Variants of a minibinder against a bacterial glyoxalase superfamily protein

The target was a bacterial protein of the glyoxalase/bleomycin resistance protein/dioxygenase superfamily.

Target sequence: MRDPIFNETLQLGIVVRDLEATVRRYEEDYGIGPWTFAQIDLGEANNYREYGRPDERSNRIAVAWVGQVMWELIEPLDEEGIFAHFLSEKGEGIHHVAVGTPNFYETVAGTERENKLMLSCEFSGIDIAYLDTQRNLGVTIEIASGMPGDREDSDVT

Starting binder sequence: SKIRFSPIGLEVLDEDHFAVRLKVDDPDNVEDAKVIILALAPNVRGFEVIGVEKEPDGIVLFRRRRK

The two are predicted to dock like this:
């Protein structure tokens, strides 16, 4: 068996049509919350790309903790891009799972050579990628680069 | 409530500490900004916030220490 390349489930990404109505159902019917709301705008400043093409995307999100996994509800604000496409083809539902990985850059480089990278962007020196794994794994995998200090583990004797 | 933000810088302070600067539309809503960065960058969850500083122009700096 290979060494694991995904070592922890960190986040569940769920695409929805109406963020506030969905949050209300989570809170009132199932007691899931509290939820934190934001609008996230991604573009040139984040080196944002979908399927390798530069793009701009705005989404409204709400997040809550369910145990140690963050649940993220995503409402796309336009009719283009990967989340709007998901709604059009699959309806509301689980889009992606964010997982920890010790080998981010190697994984991304291999994926780009095979044209299997759905999304890439950058936040404050942290790189994010969505792998185009829906068809073969049943869910889109999200990975992120390690924090800057993580690479210094090789300095420890 | 709704917050808009953009991460604008990450500074390594030493092997167990870093700081993140975010430009936010409501710099008084620190708790929401602290949580939302985890949605964008889940690996930040391995660090605890040990200081928050407000800077000019809607910038909030979060100092973080490895747990």
């Amino acid at each position: 068996m290979r060494d694991p390349i995904f070592n922890e489930t960190l986040q569940l990404g769920i695409v929805v049509r109406d963020l506030e109505a969905t949050v209300r159902r989570y809170e009132e019917d199932y007691g899931i919350g509290p939820w934190t709301f934001a609008q996230i705008d991604l573009g040139e400043a984040n080196n944002y790309r979908e399927y390798g093409r530069p793009d701009e995307r705005s989404n409204r999100i709400a997040v809550a903790w369910v145990g140690q996994v963050m649940w993220e509800l995503i409402e796309p604000l336009d009719e283009e891009g990967i989340f709007a496409h998901f709604l059009s083809e699959k309806g509301e539902g689980i889009h992606h799972v964010a997982v920890g990985t010790p080998n981010f850059y190697e994984t991304v480089a291999g994926t780009e050579r095979e044209n299997k990278l759905m999304l890439s962007c950058e936040f404050s020196g942290i790189d994010i990628a969505y792998l185009d794994t829906q068809r073969n794994l049943g869910v889109t995998i999200e990975i992120a680069s390690g924090m800057p200090g993580d690479r210094e583990d090789s300095d420890v004797t | 409530s709704k917050i808009r933000f953009s991460p604008i810088g990450l500074e390594v302070l030493d092997e167990d500490h870093f700081a993140v600067r975010l430009k936010v539309d409501d710099p008084d809503n620190v708790e929401d900004a602290k949580v939302i960065i985890l949605a964008l960058a889940p690996n930040v969850r391995g660090f605890e916030v040990i200081g928050v500083e407000k800077e000019p122009d809607g910038i909030v700096l979060f100092r973080r220490r490895r747990k």

All structures and changes in binding described here were predicted by computation, and none was observed experimentally.

The first mutant, p.Lys2Glu/p.Arg4Glu, scored below the starting sequence. In the binder's N-terminal loop, Glu2 turned a like-charge pairing with target Arg60 into a salt bridge and lay against target Phe37 and Ala38, although it also came near the target's acidic Glu20. On the first strand, Arg4 had rested on target Gln39 and paired with target Asp41, whereas Glu4 found no lasting partner. The binder's Arg66 also lost its salt bridge to target Asp150. These costs probably outweighed the new ion pair.

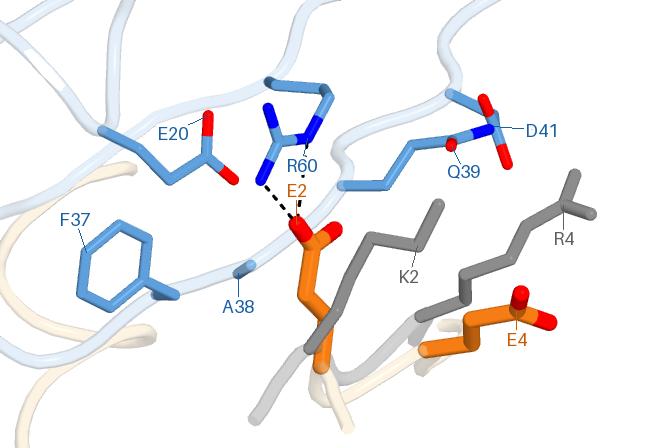
The p.Lys2Glu/p.Arg4Glu replacements, with old side chains in gray, new ones in orange, and target Glu20, Phe37, Ala38, Gln39, Asp41 and Arg60 in blue. Here and below, any dashes link polar atoms that lie close in one sampled model; the text follows the consensus of the predictions, so the two can differ.

With p.Leu38Glu, the predicted stability of the complex was about unchanged. Leu38, in the binder's first helix, had leaned on target Trp65 and Met70, which the glutamate only grazed. The neighboring binder residue Ala39 gained contact with target Val63 and Met70, perhaps making up for the lost hydrophobic surface.

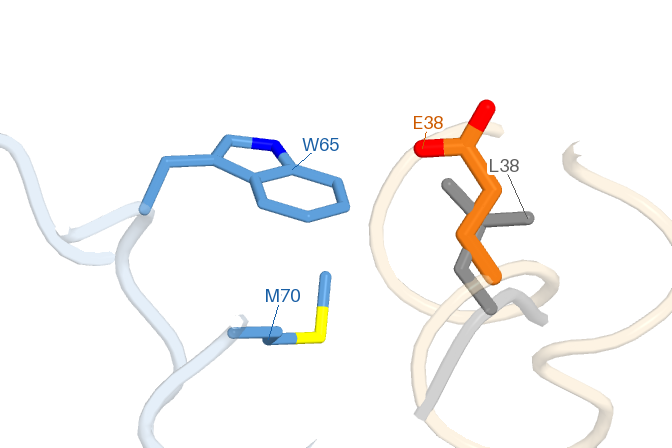
The p.Leu38Glu replacement beside target Trp65 and Met70.

The mutant p.Ile36His scored far below the starting sequence. Ile36, also in the first helix, had sat against Thr36 and Ala38 on a target strand. With histidine there, the binder could not be placed reliably, so no new contacts could be interpreted. A plausible reading is that these small target side chains offer a surface suited to an aliphatic group and poorly suited to a polar ring.

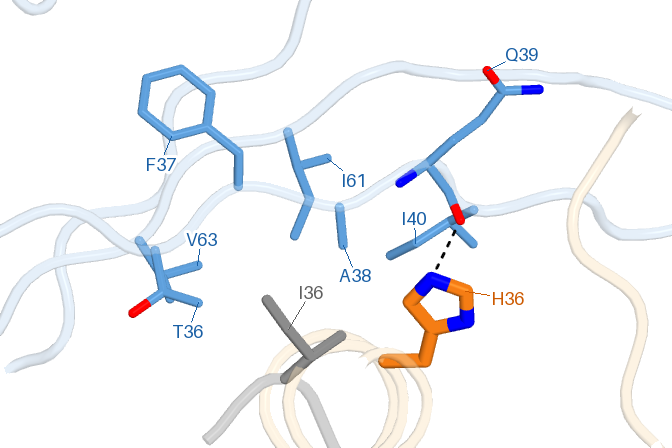
The p.Ile36His replacement with target Thr36, Phe37, Ala38, Gln39, Ile40, Ile61 and Val63.

Combining p.Pro7Gly/p.Arg45Gln left the design roughly level with the start. Glycine gave up the contact that Pro7, on the first strand, had made with target Phe123, but binder Ile8 took up that ring instead. In the second helix, Gln45 still touched target Leu10, while losing the arginine's contact with target Trp65 and its hydrogen bonds to the target backbone at Leu10 and Gln68. The two replacements could each have been neutral, or could have cancelled.

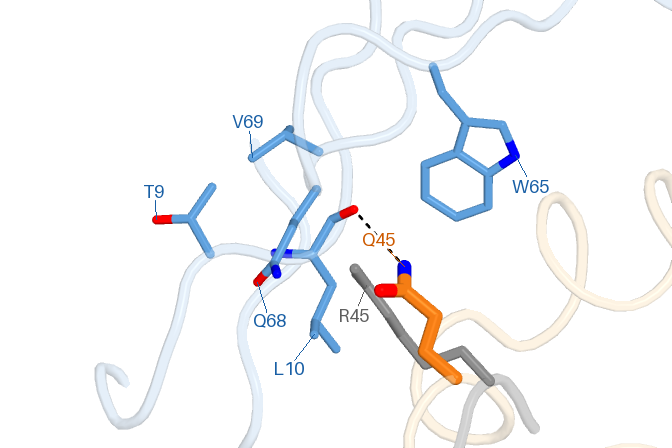
The p.Arg45Gln replacement among target Thr9, Leu10, Trp65, Gln68 and Val69.

The pair p.Lys2Met/p.Phe5Val was predicted to stabilize the complex and became the parent sequence. Met2 removed the positive charge near target Arg60 and laid its flexible side chain along target Phe37, Ala38, Gln39 and Arg60. Phe5 had put its ring against target Ala38 and Ile40, whereas Val5 made main-chain hydrogen bonds with target Gln39 and Asp41, as neighboring strands do in a sheet. Further along, binder Pro7 gained contact with target Leu42 and a backbone hydrogen bond to target Asn46. Both charge relief and closer strand pairing may have helped, but this mutant did not separate them.

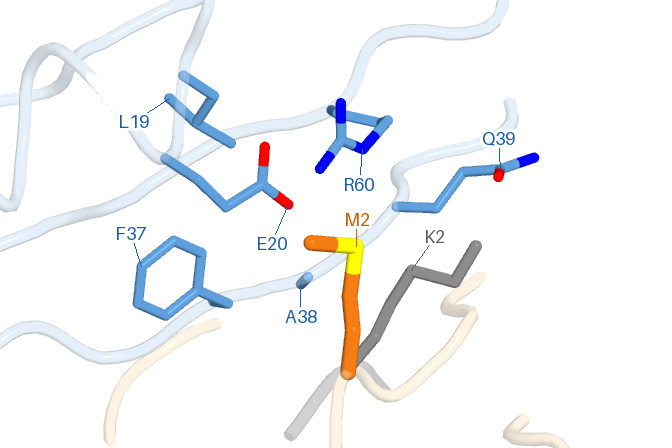
The p.Lys2Met replacement with target Leu19, Glu20, Phe37, Ala38, Gln39 and Arg60.

On that background, p.Gly9Ser/p.Phe18Ile scored above the parent sequence, and both replacements were carried forward. Neither new side chain made much contact. Ser9 skimmed target Phe123 and Ser124, and Ile18, on the second strand, kept little of the phenylalanine's contact with target Met147. However, binder Leu10 gained a main-chain hydrogen bond with target Ser124. Serine may have steadied the strand better than glycine, or the smaller residue at position 18 may have let it settle closer.

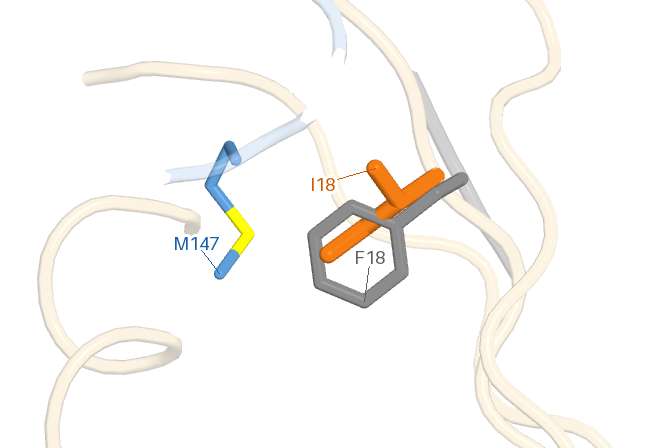
The p.Phe18Ile replacement next to target Met147.

The replacement p.Val5Ile scored on a par with the parent sequence and was not retained. Ile5 preserved the main-chain bonds to target Gln39 and Asp41, and its longer side chain reached target Ile40. The added contact brought no clear benefit, suggesting that either β-branched residue served this strand adequately.

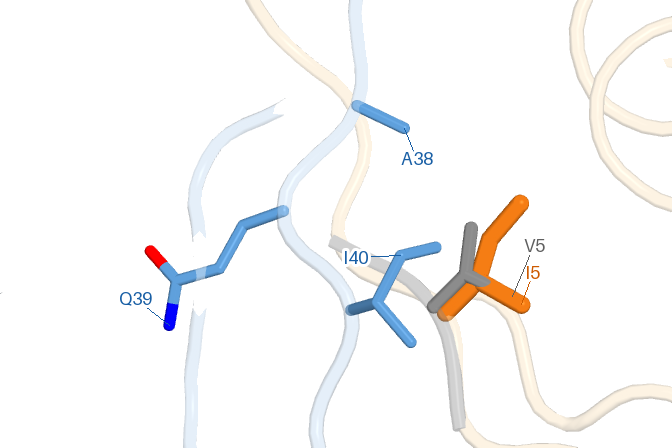
The p.Val5Ile replacement alongside target Ala38, Gln39 and Ile40.

For p.Met2Tyr/p.Val5His, the prediction was a large destabilization of the complex. Tyr2 kept only a glancing contact with target Phe37 in place of methionine's broad fit, and His5 lost the main-chain bonds to target Gln39 and Asp41. Between them, binder Ile3 left target Ala38, and binder Arg4 parted from target Gln39 and Asp41. The whole N-terminal segment seemed to have loosened, although either replacement could have been responsible.

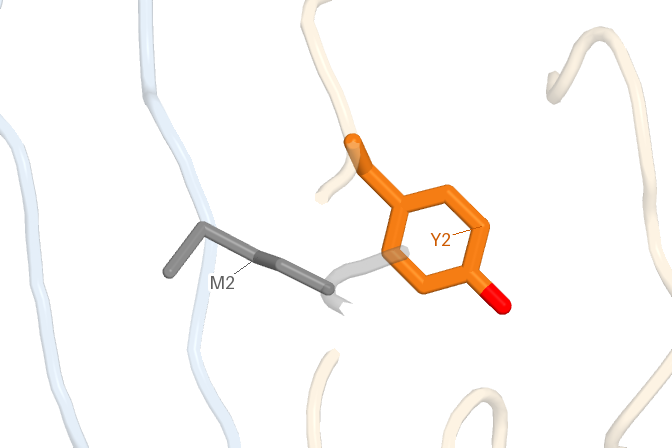
The p.Met2Tyr replacement, with the old binder laid onto the new pose and no target residue near enough to be drawn.

The reversion p.Val5Phe scored below the parent sequence. Phe5 again covered target Ala38 and Ile40, and this time the main-chain bonds to target Gln39 and Asp41 were present too, so the local contacts did not explain the drop. Elsewhere, a salt bridge between binder Arg66 and target Asp150 was lost. This single replacement showed that valine was preferred here, possibly because a compact, β-branched side chain fitted the paired strands more easily than a ring.

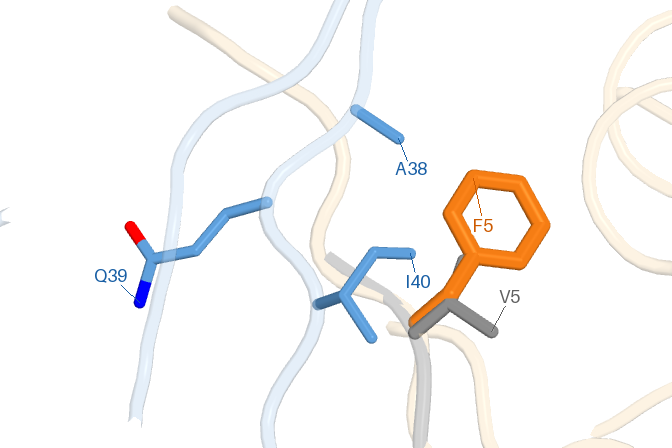
The p.Val5Phe replacement facing target Ala38, Gln39 and Ile40.

Tried alone, p.Pro7Gly was predicted to stabilize the complex, and it joined the parent sequence. Pro7 had touched target Leu42 and Phe123 and hydrogen-bonded through its backbone to target Asn46, whereas Gly7 merely brushed Asn46. In exchange, binder Ile8 settled on target Phe123, binder Ser9 on target Ser124, and binder Ile18 on target Pro148. Removing proline's backbone constraint probably let the neighboring residues fit better. The earlier neutral result with p.Pro7Gly/p.Arg45Gln might therefore have concealed a cost of losing Arg45, though the backgrounds differed.

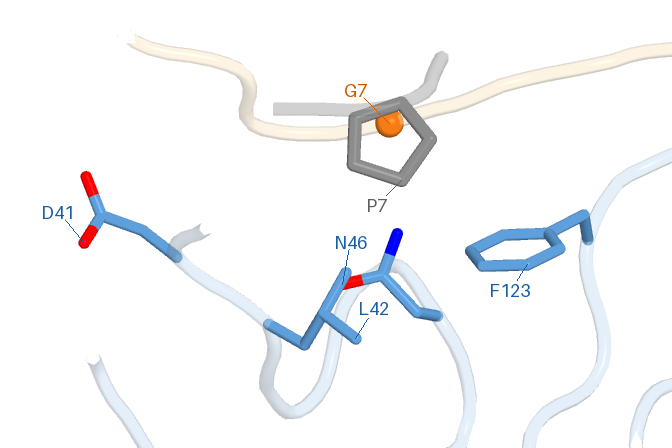
The p.Pro7Gly replacement with target Asp41, Leu42, Asn46 and Phe123.

The mutant p.Asp14Asn/p.Glu15Gln scored much the same as the new parent sequence. Both acids, at the end of the first strand and in the following loop, had only skirted target Pro148. Gln15 still did so, and Asn14 had no persistent contact. Their charges appeared to matter little at this edge of the interface.

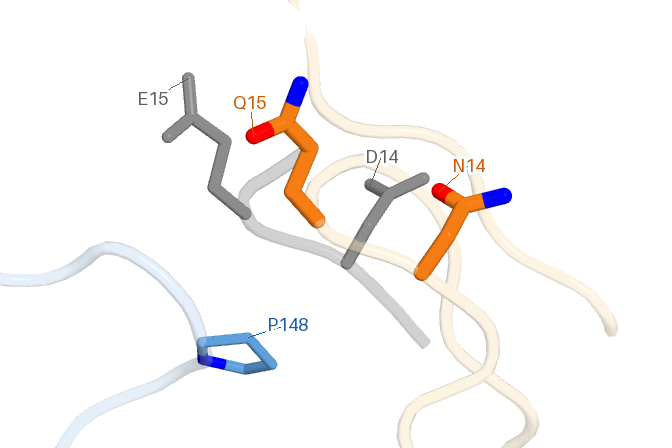
The p.Asp14Asn/p.Glu15Gln replacements near target Pro148.

For p.Leu38Phe/p.Arg65Leu, no appreciable change in stability was predicted. Phe38 kept leucine's contact with target Trp65, extended to target Met70 and made a backbone hydrogen bond to target Gln11. On the binder's fourth strand, Leu65 lost arginine's hydrogen bond to the backbone of target Pro148, and elsewhere binder Arg45 lost a salt bridge to target Glu8. The gains and losses may simply have balanced.

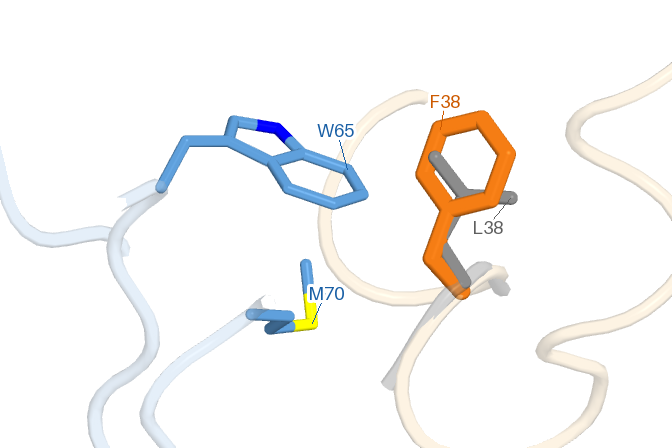
The p.Leu38Phe replacement against target Trp65 and Met70.

Shortening a first-strand side chain with p.Ile8Val gave a mutant about level with the parent sequence. Val8 met target Phe123 as isoleucine had, so the extra carbon seemed unnecessary for covering that ring.

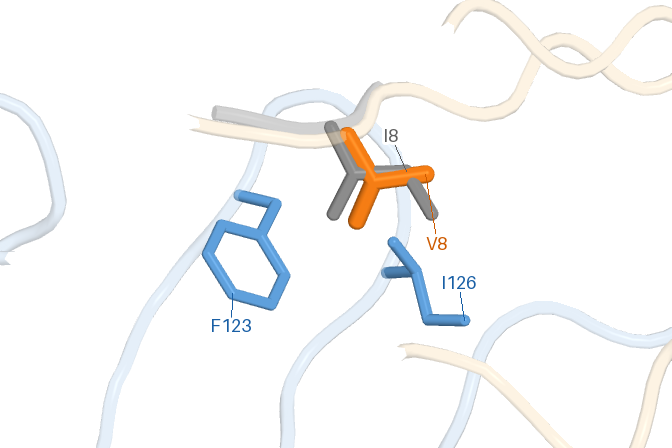
The p.Ile8Val replacement with target Phe123 and Ile126.

The combination p.Ser6Gln/p.Val44Met was predicted to destabilize the complex. Ser6 had made a backbone hydrogen bond to target Asn46, while Gln6 lay only loosely by target Asp41 and Asn46. In the second helix, Met44 reached target Ile126 and Met147, where valine had scarcely met the latter, but binder Ile18 lost its contact with target Pro148. The cost could have come from disturbing the first strand or from crowding by the longer methionine.

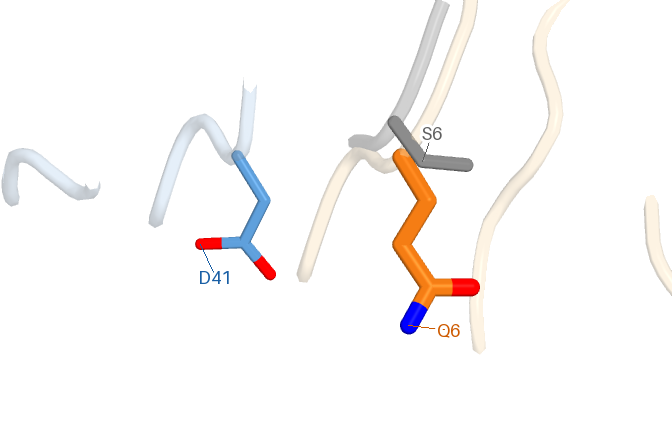
The p.Ser6Gln replacement beside target Asp41.

The mutant p.Val35Ile scored neither clearly above nor clearly below the parent sequence. Both side chains rested on target Thr36 from the first helix, and the larger one found no additional partner.

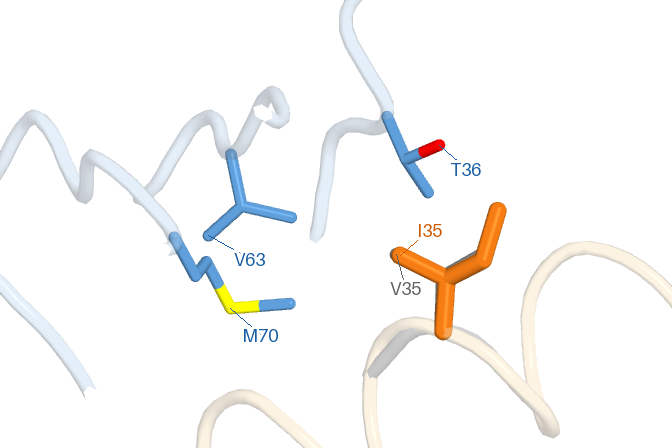
The p.Val35Ile replacement with target Thr36, Val63 and Met70.

With p.Val5His/p.Glu15Tyr, the design scored far below the parent sequence. His5 kept the contact that valine now made with target Ile40, but lost the main-chain bonds to target Gln39 and Asp41. Binder Ile3 left target Ala38 and gained a main-chain bond with target Phe37, while binder Arg4 came off target Gln39. Tyr15 lay against target Pro148. Histidine at position 5 was never tested alone, but both mutants carrying it lost the same strand pairing and fared very poorly, making it the likelier cause.

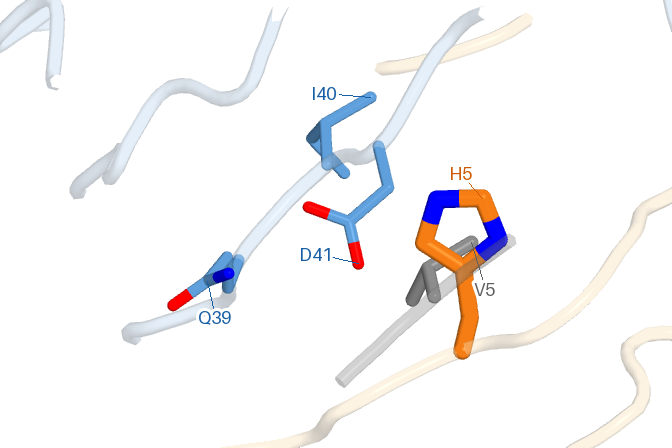
The p.Val5His replacement alongside target Gln39, Ile40 and Asp41.

The pair p.Ile8Tyr/p.Arg45Leu scored below the parent sequence. Tyr8 stayed on target Phe123 and also reached target Ile126. Leu45 touched target Trp65, but gave up arginine's contact with target Leu10, its salt bridge to target Glu8 and its hydrogen bonds to the target backbone at Leu10 and Gln68. A hydrocarbon side chain cannot supply that polar network, which probably explains the decline, although a cost from the tyrosine could not be excluded.

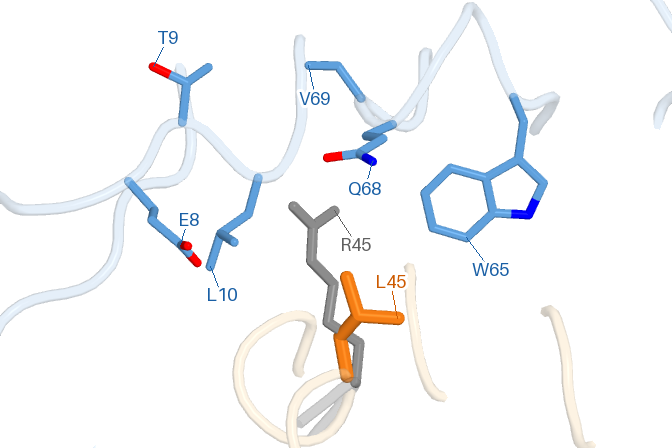
The p.Arg45Leu replacement among target Glu8, Thr9, Leu10, Trp65, Gln68 and Val69.

The best design overall carried p.Lys2Met/p.Phe5Val/p.Pro7Gly/p.Gly9Ser/p.Phe18Ile. It scored far above the starting sequence, and its interface was predicted with confidence.

Final binder sequence: SMIRVSGISLEVLDEDHIAVRLKVDDPDNVEDAKVIILALAPNVRGFEVIGVEKEPDGIVLFRRRRK

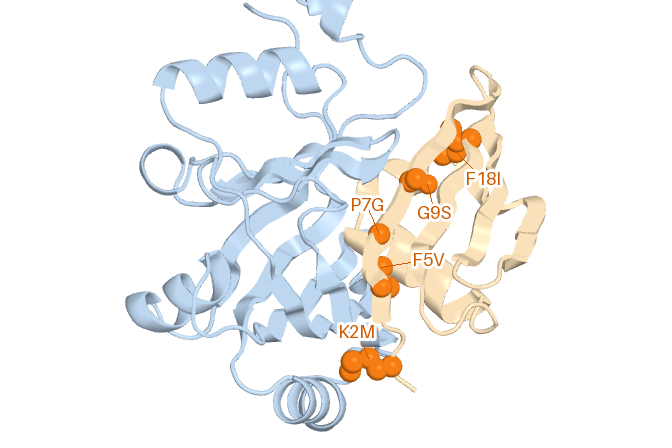
The whole final complex, with the target in pale blue, the binder in pale orange, and the side chains that differ from the start as orange spheres.

Taken together, the predictions favored a binder whose N-terminal segment paired with the target backbone, through binder positions 3 and 5 at target Gln39 and Asp41, and through position 10 at target Ser124. Position 5 did best with valine or isoleucine, and position 7 with glycine in place of proline, next to an aliphatic residue at position 8 covering target Phe123. The favored design also had methionine at position 2 beside target Arg60, serine at 9 and isoleucine at 18, although none of these was assessed alone. In the helices, the predictions supported keeping Ile36 against target Thr36 and Ala38. Evidence from double mutants also argued for binder Arg45 near target Glu8 and the surrounding backbone, and for binder Arg4 opposite target Asp41.

Binder positions 14, 15, 35, 38 and 65 tolerated some change without gain. The predictions disfavored histidine at position 36, rings at position 5, and the combinations that removed the polar contacts of Arg4 or Ser6 or put leucine in place of Arg45. Extra side-chain contact alone did not reliably help, and the largest predicted losses came with disrupted strand pairing or with histidine in place of Ile36.